Designing a nanobody against a bacterial pyridoxamine 5'-phosphate oxidase family protein

The surface this nanobody covers, on a bacterial pyridoxamine 5'-phosphate oxidase family protein, combines largely nonpolar strands with neighbouring loops rich in arginine. All structures and outcomes here are computed predictions, and no binding has been measured.

Target sequence: MDLRDYFESTEGIGVLGTADAEGKVDLAIYARPHVVDDESVALIMSDRTSHDNIAANPHAAYLFVEAGKGYKGKRLYLTRTHEETDPERIEAVRRRSRKGHDRGDAPKFLVHFKVDNVRSLVGD

Starting nanobody: DVQLVESGGGLVQPGGSLRLSCAASGFISSILVMGWFRQAPGKEREFIGAIGWKVDLTYYAISERGRFTISRDNSKNTLYLQMNSLRPEDTAVYYCAASEGFDEELSDPDNFDYWGQGTLVTVSS

Co-folded model of the target and the binder:
């Protein structure tokens, strides 16, 4: 199963790891990434710690734990390449529709990453 | 449609405890996650934590370490926030929120489709 099919068909919990310029680590729960092509993914990020970190230090890791038993999943090792801020582009990527809800003022960023490596959740 | 109603707010002394409730009604089968937020006067709405409705997940903002507990009662479709060791800084309107799914970091309020009207908690100095 390729990475796109995997993330579109597999339920679970994902954690994004980022670090600032001095290497201070942050972890946050993120939605499954959008696979752009064979070697790249994108995440929707807010103007929060993860985004600040990735601007200063482009390296990230995304740990995904599949729902169910057995400690199955993937670890993605990522390098930020670029970002998009166009609201129409960001909305086109979202998996769920908004329910008559006004979005807040907070800026959103569609951040693109090169996938440097993919490993299983447990072992190599 | 989902409706959320908070209750249990009030006046409490520093060091005291309160238990907030959030009753959910309507088409609740669509809810994936429920969470608690609060908003102090003059501040932005702050994420407290979330609990899965369809997934086994309980997540807390780091700033509330150890004082707050989120739980649920499936038979009553009710979310709870147990607050202990309350401080004057905890004075805020507390909001219950529900999400059918998320596209961003879990704590982002844009992930939450339904909101209660809030319940006021005042911690006297």

Residues are numbered sequentially along each chain, not by an antibody scheme. Most starting contacts come from the binder's CDR3 loop, whose acidic side chains meet target Arg48, Arg94, Arg96 and Lys108, while CDR2 rests against target Ile13 and Ile29. Each candidate is made from, and compared with, the best sequence so far, called the working design.

1. Problem: What does F102V/D103E do in CDR3? Solution: It gives a predicted loss. Binder Phe102 lies against target Ile29, Tyr30 and Ala31, but the smaller valine reaches only Ala31. Binder Glu103 hydrogen-bonds to the backbone of target Arg96, giving up the aspartate's salt bridge to that residue. Either change could be costly, and the starting sequence stays.

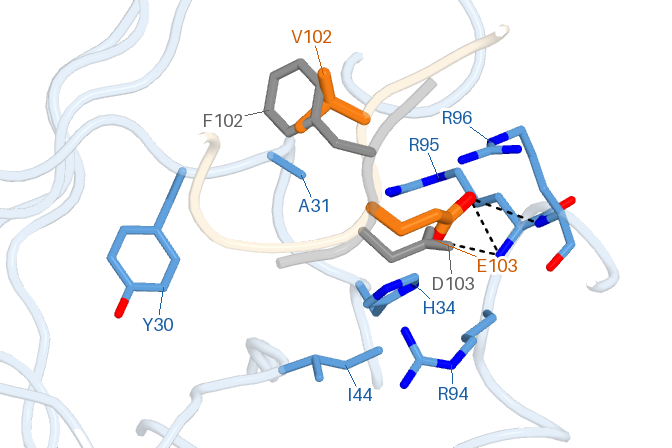
F102V/D103E near target Tyr30, Ala31 and Arg94 to Arg96, with old side chains gray, new ones orange and target residues blue. The close-ups each come from a single predicted structure, whose polar contacts are dashed; the description keeps to bonds found in a majority of the models.

2. Problem: How does D110K/Y114W, late in CDR3, fare? Solution: The result is a predicted loss. Binder Asp110 pairs with target Lys108. Its lysine replacement pairs with target Asp102 but brings a positive charge close to Lys108, which is probably unfavorable. Binder Tyr114 only grazes target Lys99, and tryptophan finds no lasting contact.

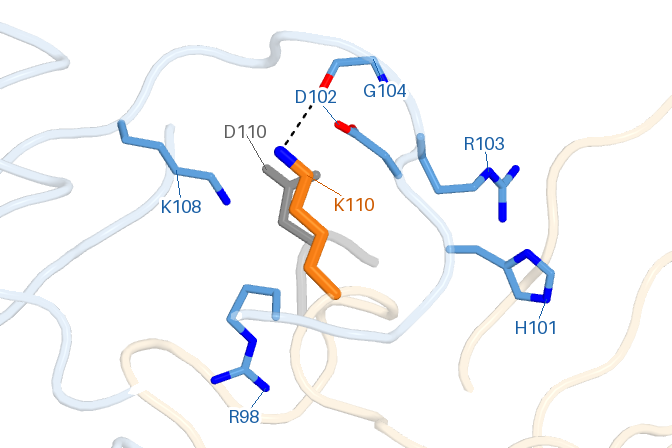
D110K beside target Arg98, Asp102 and Lys108.

3. Problem: What follows from V33I in CDR1? Solution: Predicted binding is about unchanged. Isoleucine reaches target Ile13, whereas valine has no consistent partner. Elsewhere, binder Asp103 loses its salt bridge to target Arg96, so the effects may cancel. The working design keeps valine.

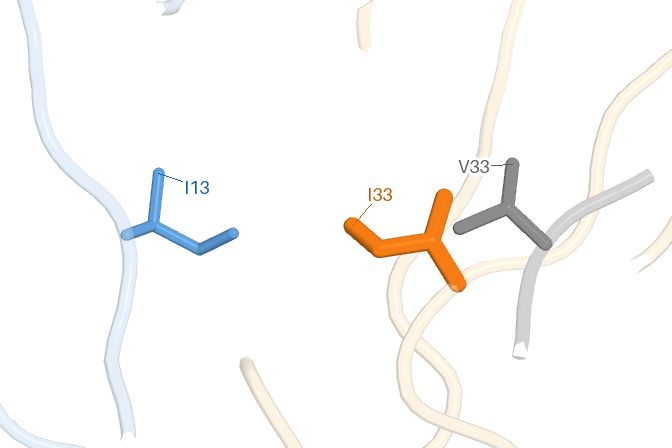
V33I next to target Ile13.

4. Problem: How does CDR3 respond to E104K/L106P? Solution: The predicted loss is large. In the working design, binder Glu104 forms salt bridges with target Arg94 and Lys108, and binder Leu106 shares a backbone hydrogen bond with target Ile29. The candidate cannot be placed reliably on the target. Charge reversal is a plausible cause, as is proline, which restricts the backbone and lacks an amide hydrogen.

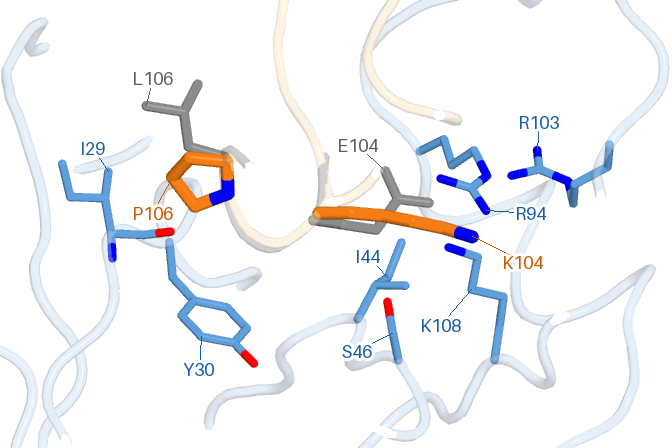
E104K/L106P laid onto the working design's pose, near target Ile29, Arg94 and Lys108.

5. Problem: What is the effect of F112V in CDR3? Solution: The prediction stays about level. Binder Phe112 merely brushes target Arg96 and His101, and valine still brushes His101. The ring seems to contribute little to the interface, and the mutation is not carried forward.

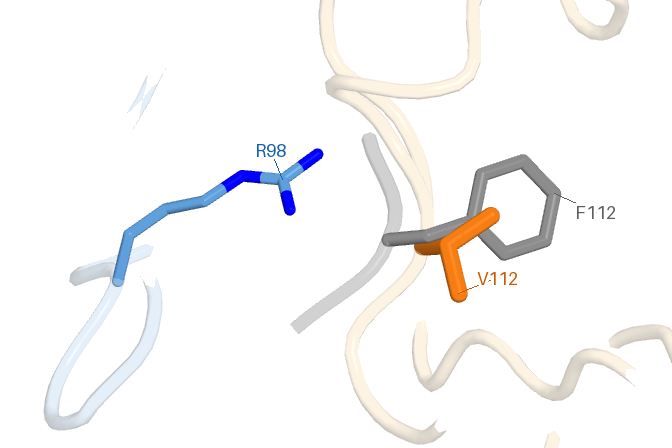
F112V with target Arg98.

6. Problem: Where does S99I/E105D, also in CDR3, lead? Solution: It leads to a large predicted loss. Binder Glu105 sits against target Ala28 and Tyr30 and pairs with target Arg48, while binder Ser99 makes no regular contact. The shorter aspartate may fall short of the arginine, or isoleucine may disturb the loop. With no dependable model of this complex, the cause remains open.

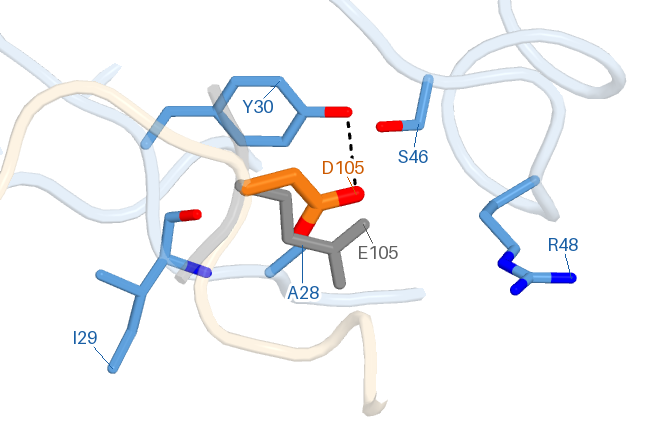
E105D among target Ala28, Tyr30 and Arg48.

7. Problem: What happens with G101E/F112L in CDR3? Solution: There is a predicted gain, and both mutations enter the working design. Binder Glu101 keeps glycine's backbone hydrogen bond to target Arg96, adds a salt bridge to target Arg32 and leans on target Arg95 and Arg96. Binder Leu112, like the phenylalanine, makes only glancing contact. Another acid plausibly suits this basic patch, although neither mutation is tested alone and salt bridges elsewhere both form and break.

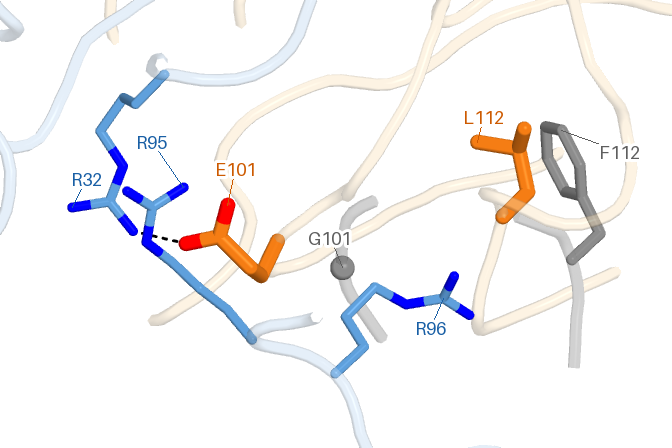
G101E/F112L near target Arg32, Arg95 and Arg96.

8. Problem: How does S99V/D103E in CDR3 compare with this working design? Solution: It comes out as a predicted loss. Neither serine nor valine at binder position 99 engages the target steadily. Binder Glu103 lacks the aspartate's contacts with target Arg96, and binder Glu101 stops packing against target Arg95 and Arg96. A looser fit to this arginine loop may be responsible.

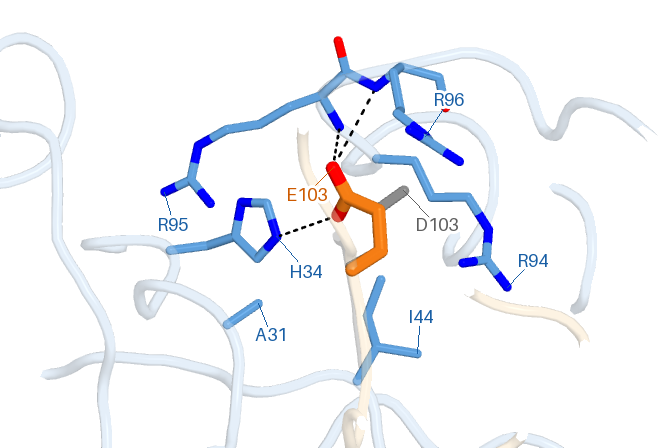
D103E beside target Arg94, Arg95 and Arg96.

9. Problem: What does F102V/D103E do with binder Glu101 and Leu112 in place? Solution: It brings a large predicted gain and is adopted. Binder Val102 now retains phenylalanine's contacts with target Ile29, Tyr30 and Ala31. Binder Glu103 trades hydrogen bonds to the target backbone for salt bridges with target Arg96, Arg98 and Arg103, and binder Glu105 gains a hydrogen bond to target Tyr30. The same pair gives a predicted loss in candidate 1, so its value depends on the surrounding loop, perhaps through how that loop positions the side chains.

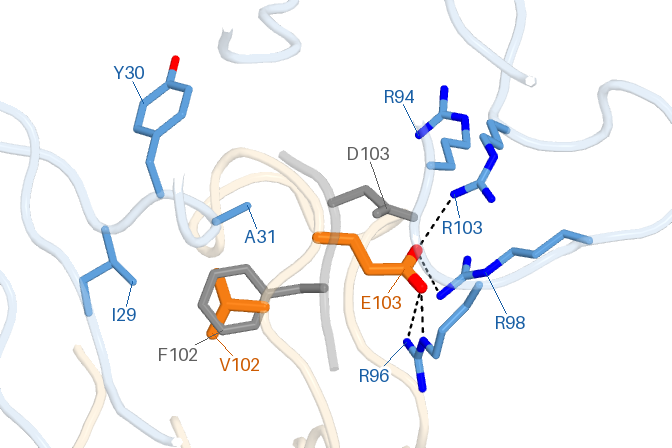
F102V/D103E with target Ile29 to Ala31, Arg96, Arg98 and Arg103.

10. Problem: What comes of S99V/E103D in CDR3? Solution: A predicted loss follows. Binder Asp103 still pairs with target Arg96 and Arg98 but no longer with target Arg103, and binder Val99 loses serine's faint contact with target Arg96. Shorter reach may matter here. However, S99V also appears in candidate 8, alongside the opposite change at 103, so valine could contribute to both losses.

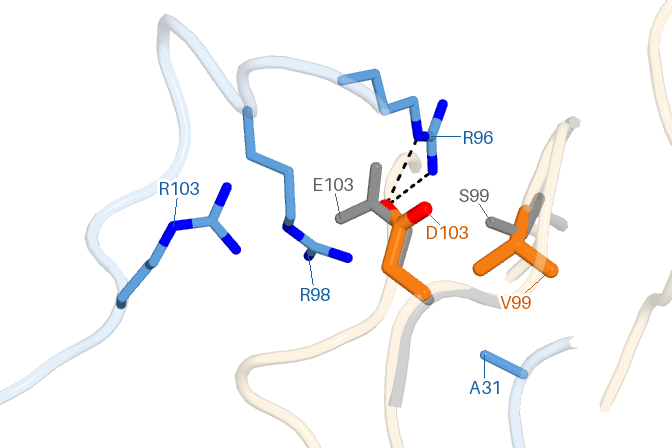
S99V/E103D near target Arg96, Arg98 and Arg103.

11. Problem: How does V102L/E105W affect the CDR3 interface? Solution: It causes a large predicted loss. Tryptophan cannot reproduce the salt bridge from binder Glu105 to target Arg48, and it adds bulk beside target Ala28 and Tyr30. Leucine reshapes the binder side chain facing target Ile29 to Ala31. The candidate's placement is too uncertain to show which matters more.

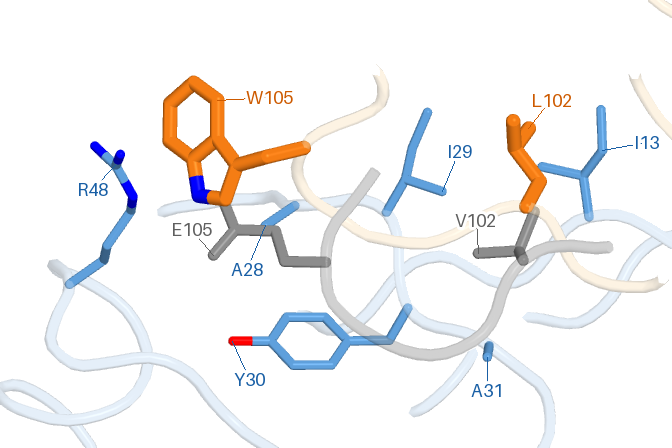
V102L/E105W with target Ala28 to Ala31 and Arg48.

12. Problem: What about V102D/E103D in the same loop? Solution: This pair yields a large predicted loss. Binder Asp102 abandons valine's contacts with target Ile29 to Ala31 and pairs with target Arg96. Binder Asp103 shifts to target His34, Arg94 and Arg95, and binder Ser107 loses its hydrogen bond to target Arg48. The new polar contacts apparently cannot make up for the lost nonpolar packing and the earlier arginine pairings.

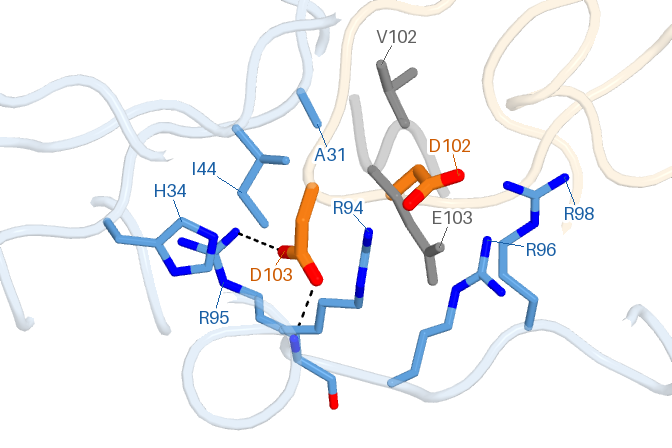
V102D/E103D among target Ala31, His34 and Arg94 to Arg96.

13. Problem: How does E104Q/S107T in CDR3 turn out? Solution: The prediction is a large loss. Glutamine removes the charge that binder Glu104 offers target Arg94 and Lys108. Threonine adds a methyl group where binder Ser107 hydrogen-bonds to target Arg48. The missing charge is a reasonable suspect, but no trustworthy bound arrangement emerges, and this candidate cannot separate the mutations.

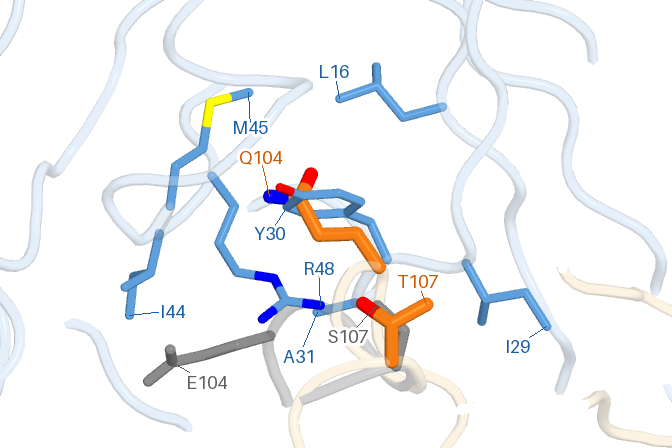
E104Q/S107T laid onto the working design's pose, near target Ala31, Ile44 and Arg48.

14. Problem: What does Y59F do in CDR2? Solution: It gives a predicted gain and joins the working design. Binder Tyr59 hydrogen-bonds to the backbone of target Leu27 and lies across target Leu27, Ala28 and Ile29. Phenylalanine gives up the bond, keeps the packing and also reaches target Val15. This nonpolar patch appears to prefer a ring without a hydroxyl, possibly because that group must shed water to fit.

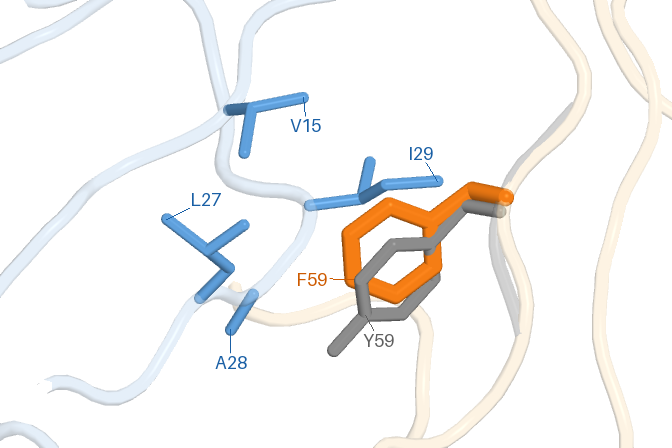
Y59F against target Val15, Leu27, Ala28 and Ile29.

15. Problem: What is the effect of E104Q alone in CDR3? Solution: A large predicted loss results. Binder Gln104 still touches target Ile44 and Lys108, but the salt bridges to target Arg94 and Lys108 disappear, along with the backbone hydrogen bond to target Ala31. Some CDR1 packing is lost too. Since glutamine is nearly the size of glutamate, charge is probably what matters, and its removal could also account for candidate 13.

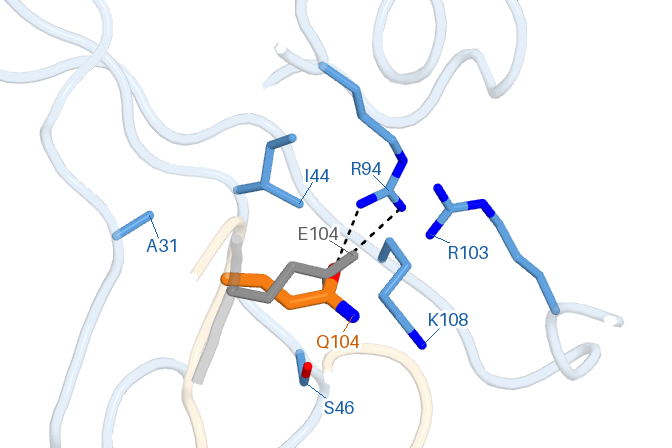
E104Q beside target Ala31, Ile44, Arg94 and Lys108.

16. Problem: How does L32D/V33K in CDR1 fare? Solution: It suffers a large predicted loss. In the working design, binder Leu32 covers target Glu11, Gly12 and Ile13, and binder Val33 now also meets Ile13. Charged side chains probably suit this packing poorly, and aspartate may be repelled by target Glu11. The candidate has no reliable modelled position from which to check this.

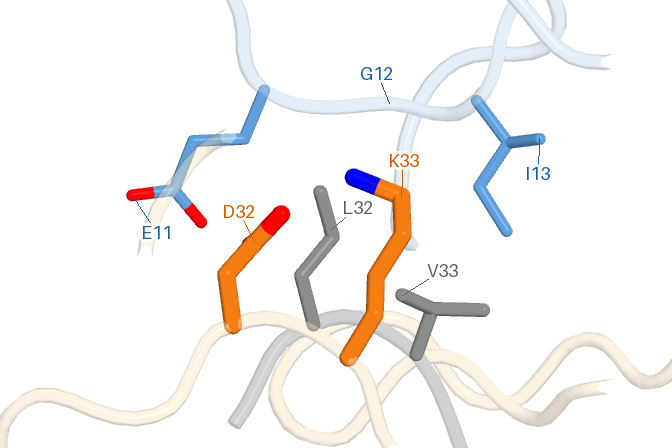
L32D/V33K near target Glu11, Gly12 and Ile13.

The best design overall is candidate 14, which carries Y59F/G101E/F102V/D103E/F112L. It shows a large predicted gain over the start, and its interface is modelled with confidence.

Final nanobody: DVQLVESGGGLVQPGGSLRLSCAASGFISSILVMGWFRQAPGKEREFIGAIGWKVDLTFYAISERGRFTISRDNSKNTLYLQMNSLRPEDTAVYYCAASEEVEEELSDPDNLDYWGQGTLVTVSS

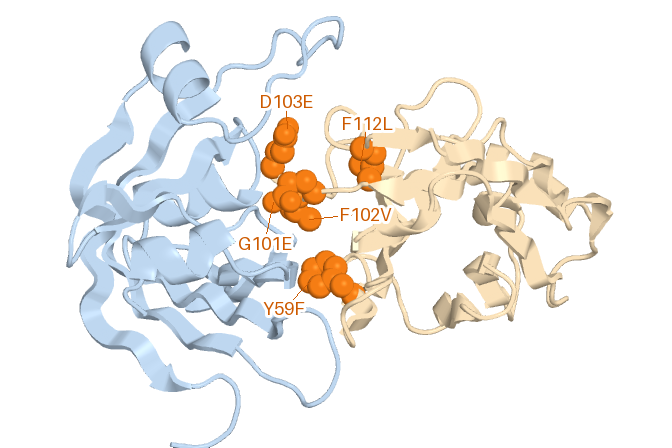
The whole final complex, with the target pale blue, the binder pale orange and the side chains that differ from the start as orange spheres.

Against this target, the predictions favor an acidic CDR3 supported by nonpolar packing. The clearest case is glutamate at binder position 104, facing target Arg94 and Lys108. Glutamates are also favored at binder 101 (facing target Arg32), 103 (target Arg96, Arg98 and Arg103) and 105 (target Arg48), although that evidence comes from paired mutations.

On the nonpolar surface, the predictions favor phenylalanine at binder 59, over target Val15 and Leu27 to Ile29, and hydrophobic side chains at binder 32 and 33, beside target Ile13. Binder Val102 suits target Ile29 to Ala31, but its pairing with binder Glu103 helps only once G101E/F112L is present. Binder Leu106 and Ser107 are worth retaining for their modelled hydrogen bonds to target Ile29 and Arg48, respectively.

The predictions argue most directly against neutralizing binder Glu104. Less certainly, they disfavor charges at binder 32, 33 and 102, a shorter or bulky aromatic residue at 105, proline at 106, lysine at 104 or 110, and valine or isoleucine at 99.